An antibody Fv against a YppF family protein

The target, a YppF family protein from Bacillales: MNLEKLISQFIETKNRQPENADELLDFLQRSYLTGQVTLSQYQSLFRVLQDRGAKKPDYFNDETKTETMKA

The starting Fv: VH: EVQLLESGGGLEQPGGSLRLSCVVSGFTVSSYFMNWVRQAPGKGLEWVAIILPPGGLTYHADSVKGRFTISRDDSKNTLFLQMNNLRAEDTAVYYCTTLSDPGGDDGIAFWGQGTLVTVSS VL: DIVMTQSPLSLPVSPGEPASISCRSTQSLLDGDDNSLDWYLQKPGQSPQLLIYLASKRASGVPDRFSGSGSGTYFTLKISRVEAEDFGVYYCVQSLQVPITFGQGTKLEIK

The predicted pose of the binder on its target:
Amino acid sequence: MNLEKLISQFIETKNRQPENADELLDFLQRSYLTGQVTLSQYQSLFRVLQDRGAKKPDYFNDETKTETMKA
Amino acid sequence: EVQLLESGGGLEQPGGSLRLSCVVSGFTVSSYFMNWVRQAPGKGLEWVAIILPPGGLTYHADSVKGRFTISRDDSKNTLFLQMNNLRAEDTAVYYCTTLSDPGGDDGIAFWGQGTLVTVSS
Amino acid sequence: DIVMTQSPLSLPVSPGEPASISCRSTQSLLDGDDNSLDWYLQKPGQSPQLLIYLASKRASGVPDRFSGSGSGTYFTLKISRVEAEDFGVYYCVQSLQVPITFGQGTKLEIK
């Protein structure tokens, strides 16, 4: 699974575009918990989101650093 | 330079408790999949627990579930393993490790030196 | 749980000879285009070190005499010409799902 597929699943589930990397990361975690992604898919997608600014502490709380996620 | 420095091992009696620490420098623990892996004397490697980035999801091997708890303190960049109700079969060298990162390009796995836990009467 | 089975468990080899180690999983490790299968070497008295990740990619600093291949449920680590520093115990490990599971290890030892 790649970032484009994750975004498509987000849109299908939420009926909107993701607003930032934090939303995709929360969705990724839920998808993992419900068995829709594997541990290895989680690991690879987490790195992609992290490279695009999805970081837990400082970056998630700074809206000026968050970009719209369009893969 | 990356370092993972484990501590807290030692000799305990069955039913006792230990807390292992892994102090990390060179990367942020909350950005990595952090694992404990153990190796009993003369035996192979056994995965014990994982904590997933960026927050809070943890898994434990069935052999330790309910007795051991993986956690981390992000302000100290430190990984922990709380070990309760110790048993003789918990005797092992315990490693903290990232294992591999299949989503990254670096092809690097970080391992500590290990800390020995001995549980005997 | 995914069971990882290595063969052989002990592999005597003379320096300069090739070596081949296999690893089987009870479930496919294929995840998209990648197999979630790594190879580690543990030299005596040392922590494990990553050799191969995603079944076939060499880790940083690993010599090209090491190669990994395979897909799905069967994987092979090959050493084209064994050197003195290659002796130790080799492990395969899957990280497709929890619990993360290792093979039993293959001890590469001097013949």
């Amino acid at each position: 699974m790649n970032l484009e597929k994750l975004i498509s699943q987000f849109i299908e589930t939420k009926n909107r575009q993701p607003e930032n990397a934090d939303e995709l990361l929360d969705f990724l975690q839920r998808s993992y918990l419900t068995g829709q992604v594997t541990l290895s898919q989680y690991q690879s997608l987490f790195r992609v989101l992290q490279d695009r600014g999805a970081k837990k502490p400082d970056y998630f709380n700074d809206e000026t650093k968050t970009e719209t996620m369009k893969a | 330079e990356v370092q993972l420095l484990e501590s807290g091992g030692g000799l305990e009696q069955p039913g006792g408790s230990l807390r292992l620490s892994c102090v990390v420098s060179g990367f942020t623990v909350s950005s990595y999949f952090m694992n404990w892996v153990r190796q009993a004397p003369g035996k192979g490697l056994e995965w014990v627990a994982i904590i997933l980035p960026p927050g809070g999801l943890t898994y434990h091997a069935d052999s330790v579930k309910g007795r051991f708890t993986i956690s981390r303190d992000d302000s100290k960049n430190t990984l922990f393993l709380q070990m309760n109700n110790l048993r003789a079969e918990d005797t092992a060298v315990y490693y903290c490790t990232t294992l591999s990162d299949p989503g990254g390009d670096d092809g690097i796995a970080f391992w500590g030196q290990g800390t020995l836990v001995t549980v005997s009467s | 749980d995914i069971v990882m089975t290595q063969s052989p468990l002990s592999l005597p080899v003379s320096p300069g000879e090739p070596a081949s180690i296999s690893c089987r999983s009870t479930q496919s490790l294929l995840d998209g285009d990648d197999n979630s299968l790594d190879w580690y070497l543990q030299k005596p008295g040392q922590s494990p070190q990553l050799l191969i990740y995603l079944a076939s990619k060499r880790a940083s600093g690993v010599p090209d005499r090491f190669s990994g291949s395979g897909s799905g449920t069967y994987f092979t680590l090959k050493i084209s010409r064994v050197e003195a520093e290659d002796f130790g115990v080799y492990y395969c490990v899957q990280s497709l799902q929890v619990p993360i599971t290792f093979g039993q290890g293959t001890k590469l030892e001097i013949k």

The site comprised helical target residues, including L25, Q29, Y32, L33 and much of L39 to Q50, together with loop residues such as T38 and A54 to P57. Here binder residues are marked heavy or light, and unmarked residues belong to the target. Numbering is sequential along each chain. All structures and effects on binding were computed rather than measured. The starting Fv, which had no reliable pose, was the first baseline.

Predicted binding deteriorated after heavy L57W, which enlarged a CDR-H2 side chain. Neither version could be placed reliably on the target, so no contact explained the loss.

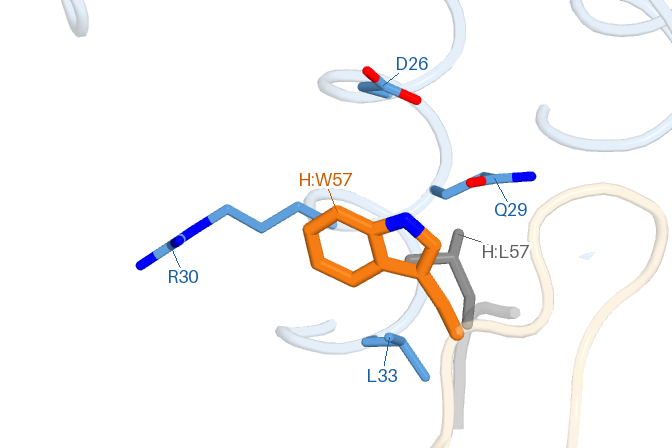
Heavy L57W near target D26, Q29, R30 and L33, with the old binder laid onto the new pose, the old side chain gray, the new orange and the target blue. In every panel, a dashed line is a polar contact in that particular model; a bond that most other predictions lack is treated as absent in the text.

Under light S95T, modelled affinity hardly moved. An extra methyl group in CDR-L3 left the pose uncertain, and the baseline stood.

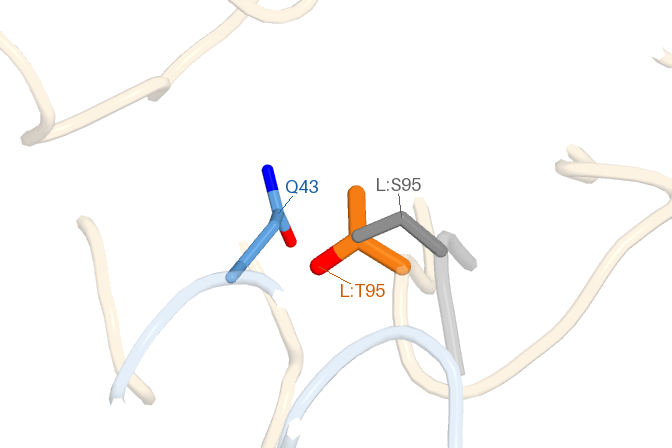
Light S95T with target Q43.

Predicted affinity for heavy G55N + light S95G + light Q97D went up, and this design became the baseline. A defined pose emerged, in which heavy N55 of CDR-H2 lay against Q29 and hydrogen-bonded to it, a natural pairing for two amides. Light G95 only grazed L39 and S40, and light D97 brushed L39. No single edit could be credited.

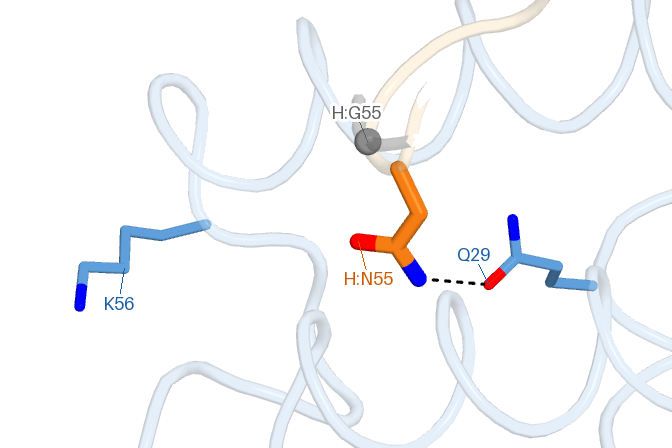
Heavy G55N with target Q29 and K56.

With heavy F33Y + heavy P54K in the binder, expected affinity fell sharply. Heavy F33 of CDR-H1 had rested against Y42, Q43 and F46, and heavy P54 of CDR-H2 against F46, but the pose now became uncertain. This largely aromatic patch may have been a poor home for an added hydroxyl, a charge, or both.

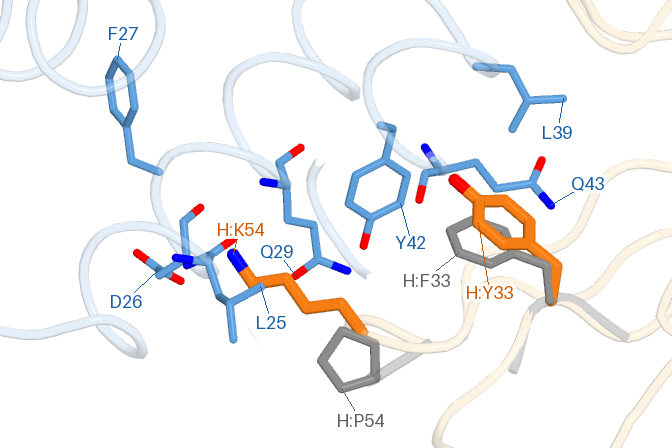
Heavy F33Y + heavy P54K laid onto the earlier pose, with target L25, Q29, L39, Y42 and Q43.

Predicted binding weakened after heavy D101S. The CDR-H3 aspartate had formed a salt bridge with R47, and the serine design had no dependable pose. Losing the charge pair was the likely cause.

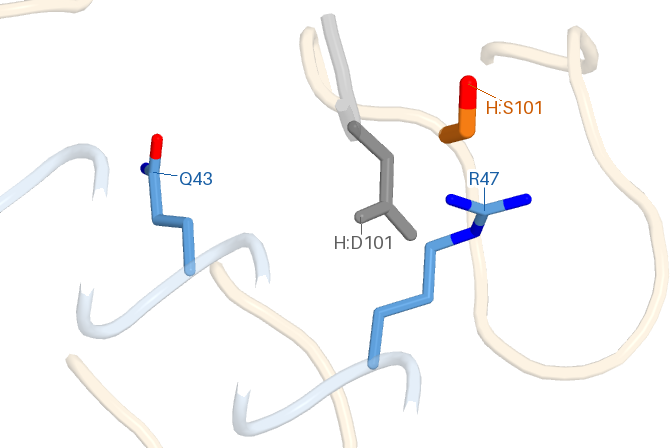
Heavy D101S with target Q43 and R47.

Under heavy G104L, modelled affinity moved strongly upward, giving a new baseline. The CDR-H3 glycine had scarcely reached R47, whereas leucine packed against it, plausibly covering the hydrocarbon part of the arginine. Heavy I50 also gained contact with L39, and light D97 met T38 and hydrogen-bonded to the L39 backbone. These gains apparently outweighed hydrogen bonds lost to Q50, Q43 and T38.

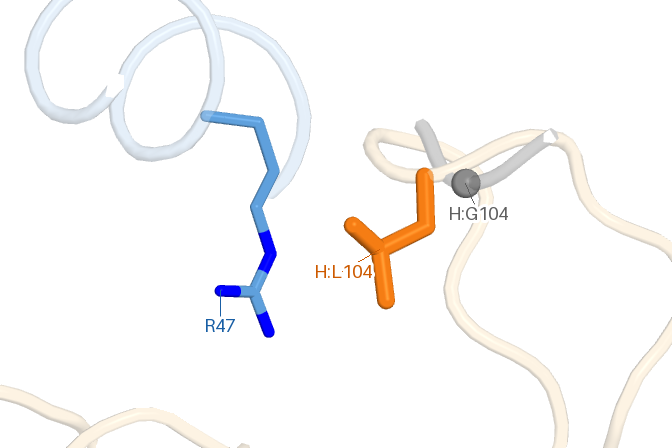
Heavy G104L with target R47, the old binder laid onto the new pose.

Predicted affinity for heavy Y59Q + heavy P102N stayed about the same. Heavy Q59 packed and hydrogen-bonded with Y32, where the tyrosine had made no steady contact. Heavy N102 kept the proline's contact with Q43 and added a hydrogen bond to S44. However, the pose shifted and heavy D101 lost its salt bridge to R47, perhaps cancelling the gains. Neither edit was kept.

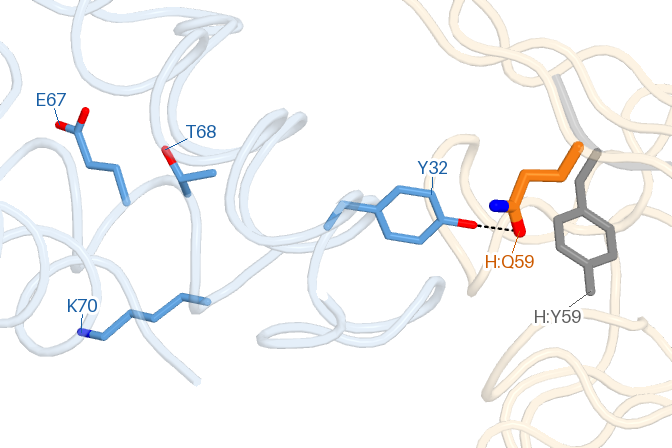
Heavy Y59Q with target Y32, E67, T68 and K70.

When heavy F33Y + heavy S100Q + heavy L104Y went in, expected affinity fell steeply. The design altered the packing of heavy F33 on the aromatic patch and of heavy L104 on R47, and enlarged heavy S100, which had only skimmed Q43. Crowding was possible, but no reliable pose remained to show it.

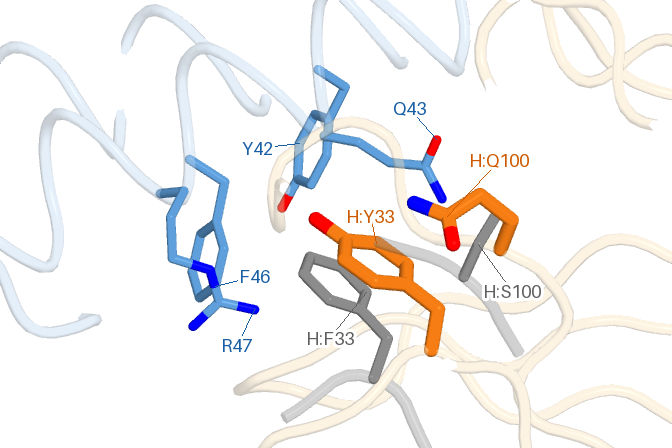
Heavy F33Y + heavy S100Q with target Y42, Q43, F46 and R47.

Predicted binding improved after heavy L52M + heavy P54W, and both edits entered the baseline. Methionine kept the leucine's contacts with Y32 and Y42. Where proline had met only L25 and F46, the broad indole also reached Q50 and the loop from A54 to P57. K56 gained a hydrogen bond with heavy S30 and a salt bridge with framework residue heavy D74, while heavy N55 replaced the heavy P53 backbone as a hydrogen-bond partner of Y42. The wider packing plausibly helped, although neither edit was tested alone.

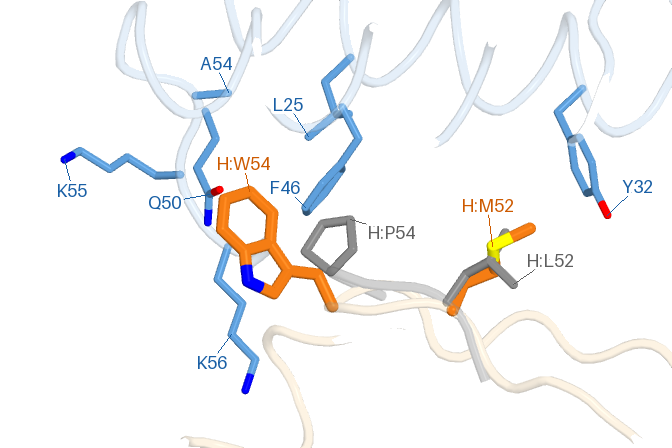
Heavy L52M + heavy P54W with target L25, Y32, F46, Q50 and A54 to K56.

Under heavy D101L + heavy L104R, modelled affinity moved far downward. The salt bridge partner of R47 was removed and its leucine neighbour became a like charge. Repulsion in place of attraction may explain why the design had no settled pose.

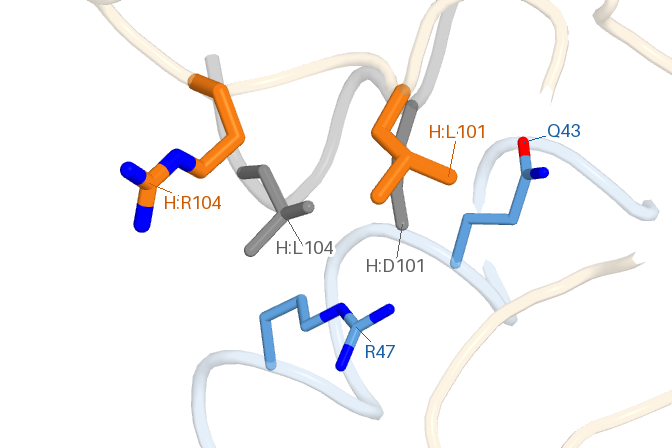
Heavy D101L + heavy L104R laid onto the earlier pose, with target Q43 and R47.

Predicted affinity for heavy Y32H + light S36K + light L96I went down greatly. Heavy H32, like the tyrosine, only brushed R47. Light K36 touched S40 without the serine's hydrogen bond, and light I96 kept the backbone-to-backbone bonds with L39 and S40 but lost other hydrogen bonds to T38 and S40. Light D31 gained a bond to S40, while heavy S30 lost its bond to K56. The polar network around S40 may have tolerated the new shapes poorly.

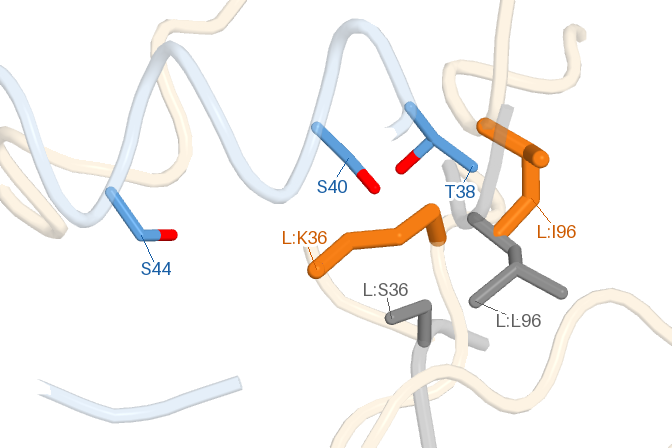
Light S36K + light L96I with target T38, S40 and S44.

With heavy I50L + heavy G103N in place, expected affinity fell sharply. Heavy I50 had leaned on L39, and heavy G103 had lightly touched Q43, S44 and R47. The new pose was unreliable, leaving open whether altered branching or the loss of a small, flexible glycine mattered more.

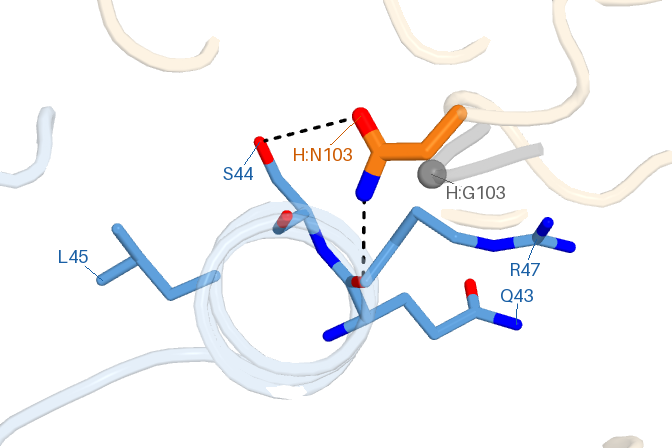
Heavy G103N with target Q43, S44, L45 and R47.

Predicted binding deteriorated after heavy L57V. Leucine had spanned Q29, L33 and M69, whereas valine just reached L33. The shorter side chain probably left this mostly nonpolar surface uncovered, and a new hydrogen bond from light D31 to S40 did not compensate.

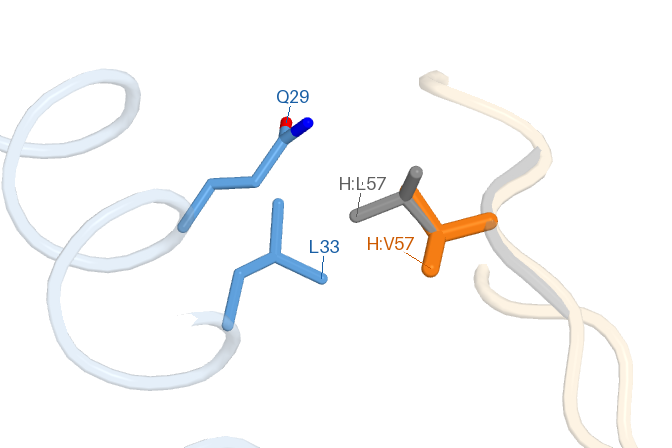
Heavy L57V with target Q29 and L33, the old binder laid onto the new pose.

Under heavy L57Q, modelled affinity moved steeply downward. Of the leucine's partners, glutamine retained only L33. Light L96 also lost backbone hydrogen bonds to T38 and S40, though contacts appeared elsewhere, including heavy Y59 against Y32. With tryptophan and valine, this result suggested that the position needed both the size and the nonpolar character of leucine.

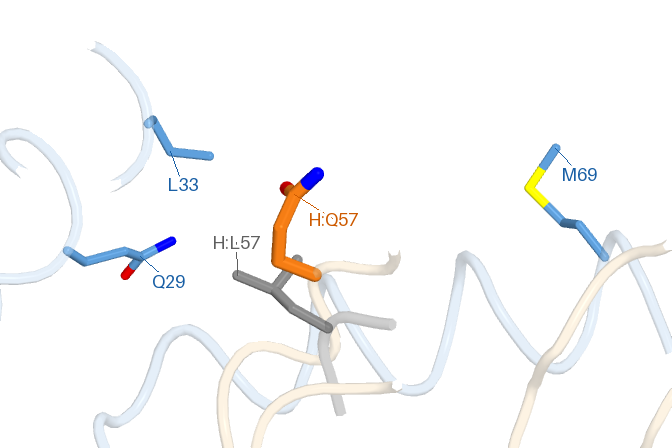
Heavy L57Q with target Q29, L33 and M69.

Predicted affinity for heavy S30E + light L96Q stayed roughly level, and the baseline was retained. Heavy E30 replaced a hydrogen bond to K56 with a salt bridge, but heavy D74 lost its own, so the lysine seemed merely to exchange partners. Light Q96 preserved the hydrogen bonds to T38, L39 and S40, which were made through its backbone.

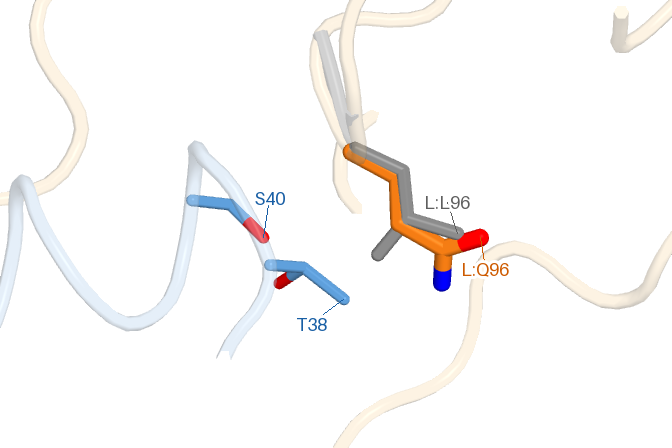
Light L96Q with target T38 and S40.

When heavy W54Y + heavy P102Q + light V98M went in, expected affinity dropped greatly. Tyrosine kept only F46 from the tryptophan's broad footprint, and K56 lost its links to heavy S30 and heavy D74. Heavy Q102 exchanged packing on Q43 for a backbone hydrogen bond. Light M98 stayed against L39, but heavy I50 lost that contact. The smaller ring was a plausible contributor, though its effect was not isolated.

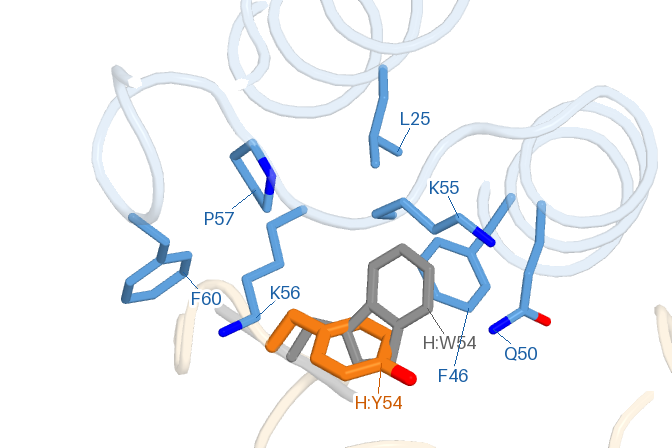
Heavy W54Y with target L25, F46, Q50, K55 to P57 and F60.

Predicted binding deteriorated severely after heavy F33W + heavy N55R + light S36T. Heavy W33 added L39 to the phenylalanine's contacts. Heavy R55 kept the hydrogen bond to Q29, lost that to Y42, and gained one to Y59 and a salt bridge with D26. Light T36 touched S40 without hydrogen-bonding, and heavy S30 released K56. With so much gained as well as lost, the contacts did not readily explain so large a decline.

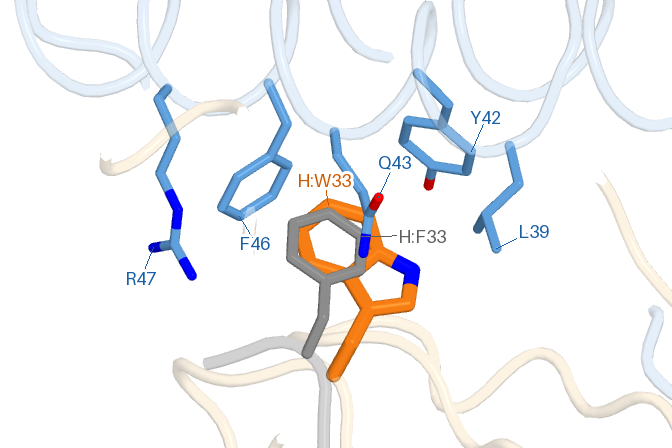
Heavy F33W with target L39, Y42, Q43, F46 and R47.

The best design overall carried heavy L52M + heavy P54W + heavy G55N + heavy G104L + light S95G + light Q97D. It had a confidently modelled interface and far better predicted binding than the start.

Its sequence: VH: EVQLLESGGGLEQPGGSLRLSCVVSGFTVSSYFMNWVRQAPGKGLEWVAIIMPWNGLTYHADSVKGRFTISRDDSKNTLFLQMNNLRAEDTAVYYCTTLSDPGLDDGIAFWGQGTLVTVSS VL: DIVMTQSPLSLPVSPGEPASISCRSTQSLLDGDDNSLDWYLQKPGQSPQLLIYLASKRASGVPDRFSGSGSGTYFTLKISRVEAEDFGVYYCVQGLDVPITFGQGTKLEIK

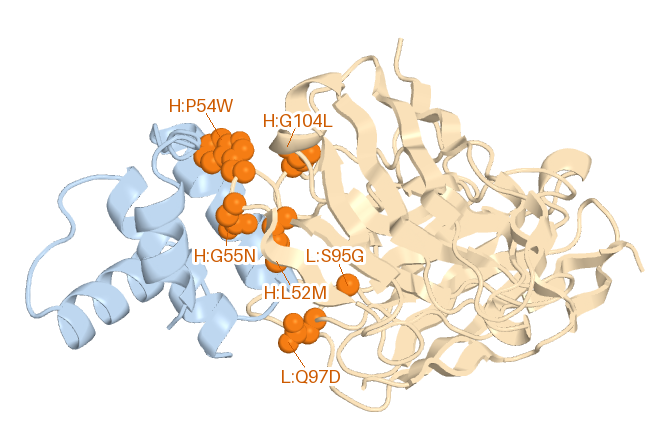
The whole final complex, with the target pale blue, the binder pale orange and side chains that differ from the start as orange spheres.

The predictions favored a binder that covered the target's nonpolar surface with well-fitted side chains: phenylalanine at heavy 33 against Y42 and F46, tryptophan at heavy 54 reaching from F46 to the K56 loop, and leucine at heavy 57 over L33 and M69. At R47 they favored aspartate at heavy 101 for charge and leucine at heavy 104 for packing. Asparagine at heavy 55, serine at light 36 and the backbone of light 96 supplied hydrogen bonds to Q29, Y42 and T38 to S40. They argued against removing the acid beside R47 or making heavy 57 smaller, bulkier or polar. On the less certain evidence of combined edits, they also disfavored a positive charge beside R47, larger residues at heavy 33 or light 36, and lysine or tyrosine at heavy 54. New polar contacts brought little predicted benefit when an existing salt bridge was lost in exchange.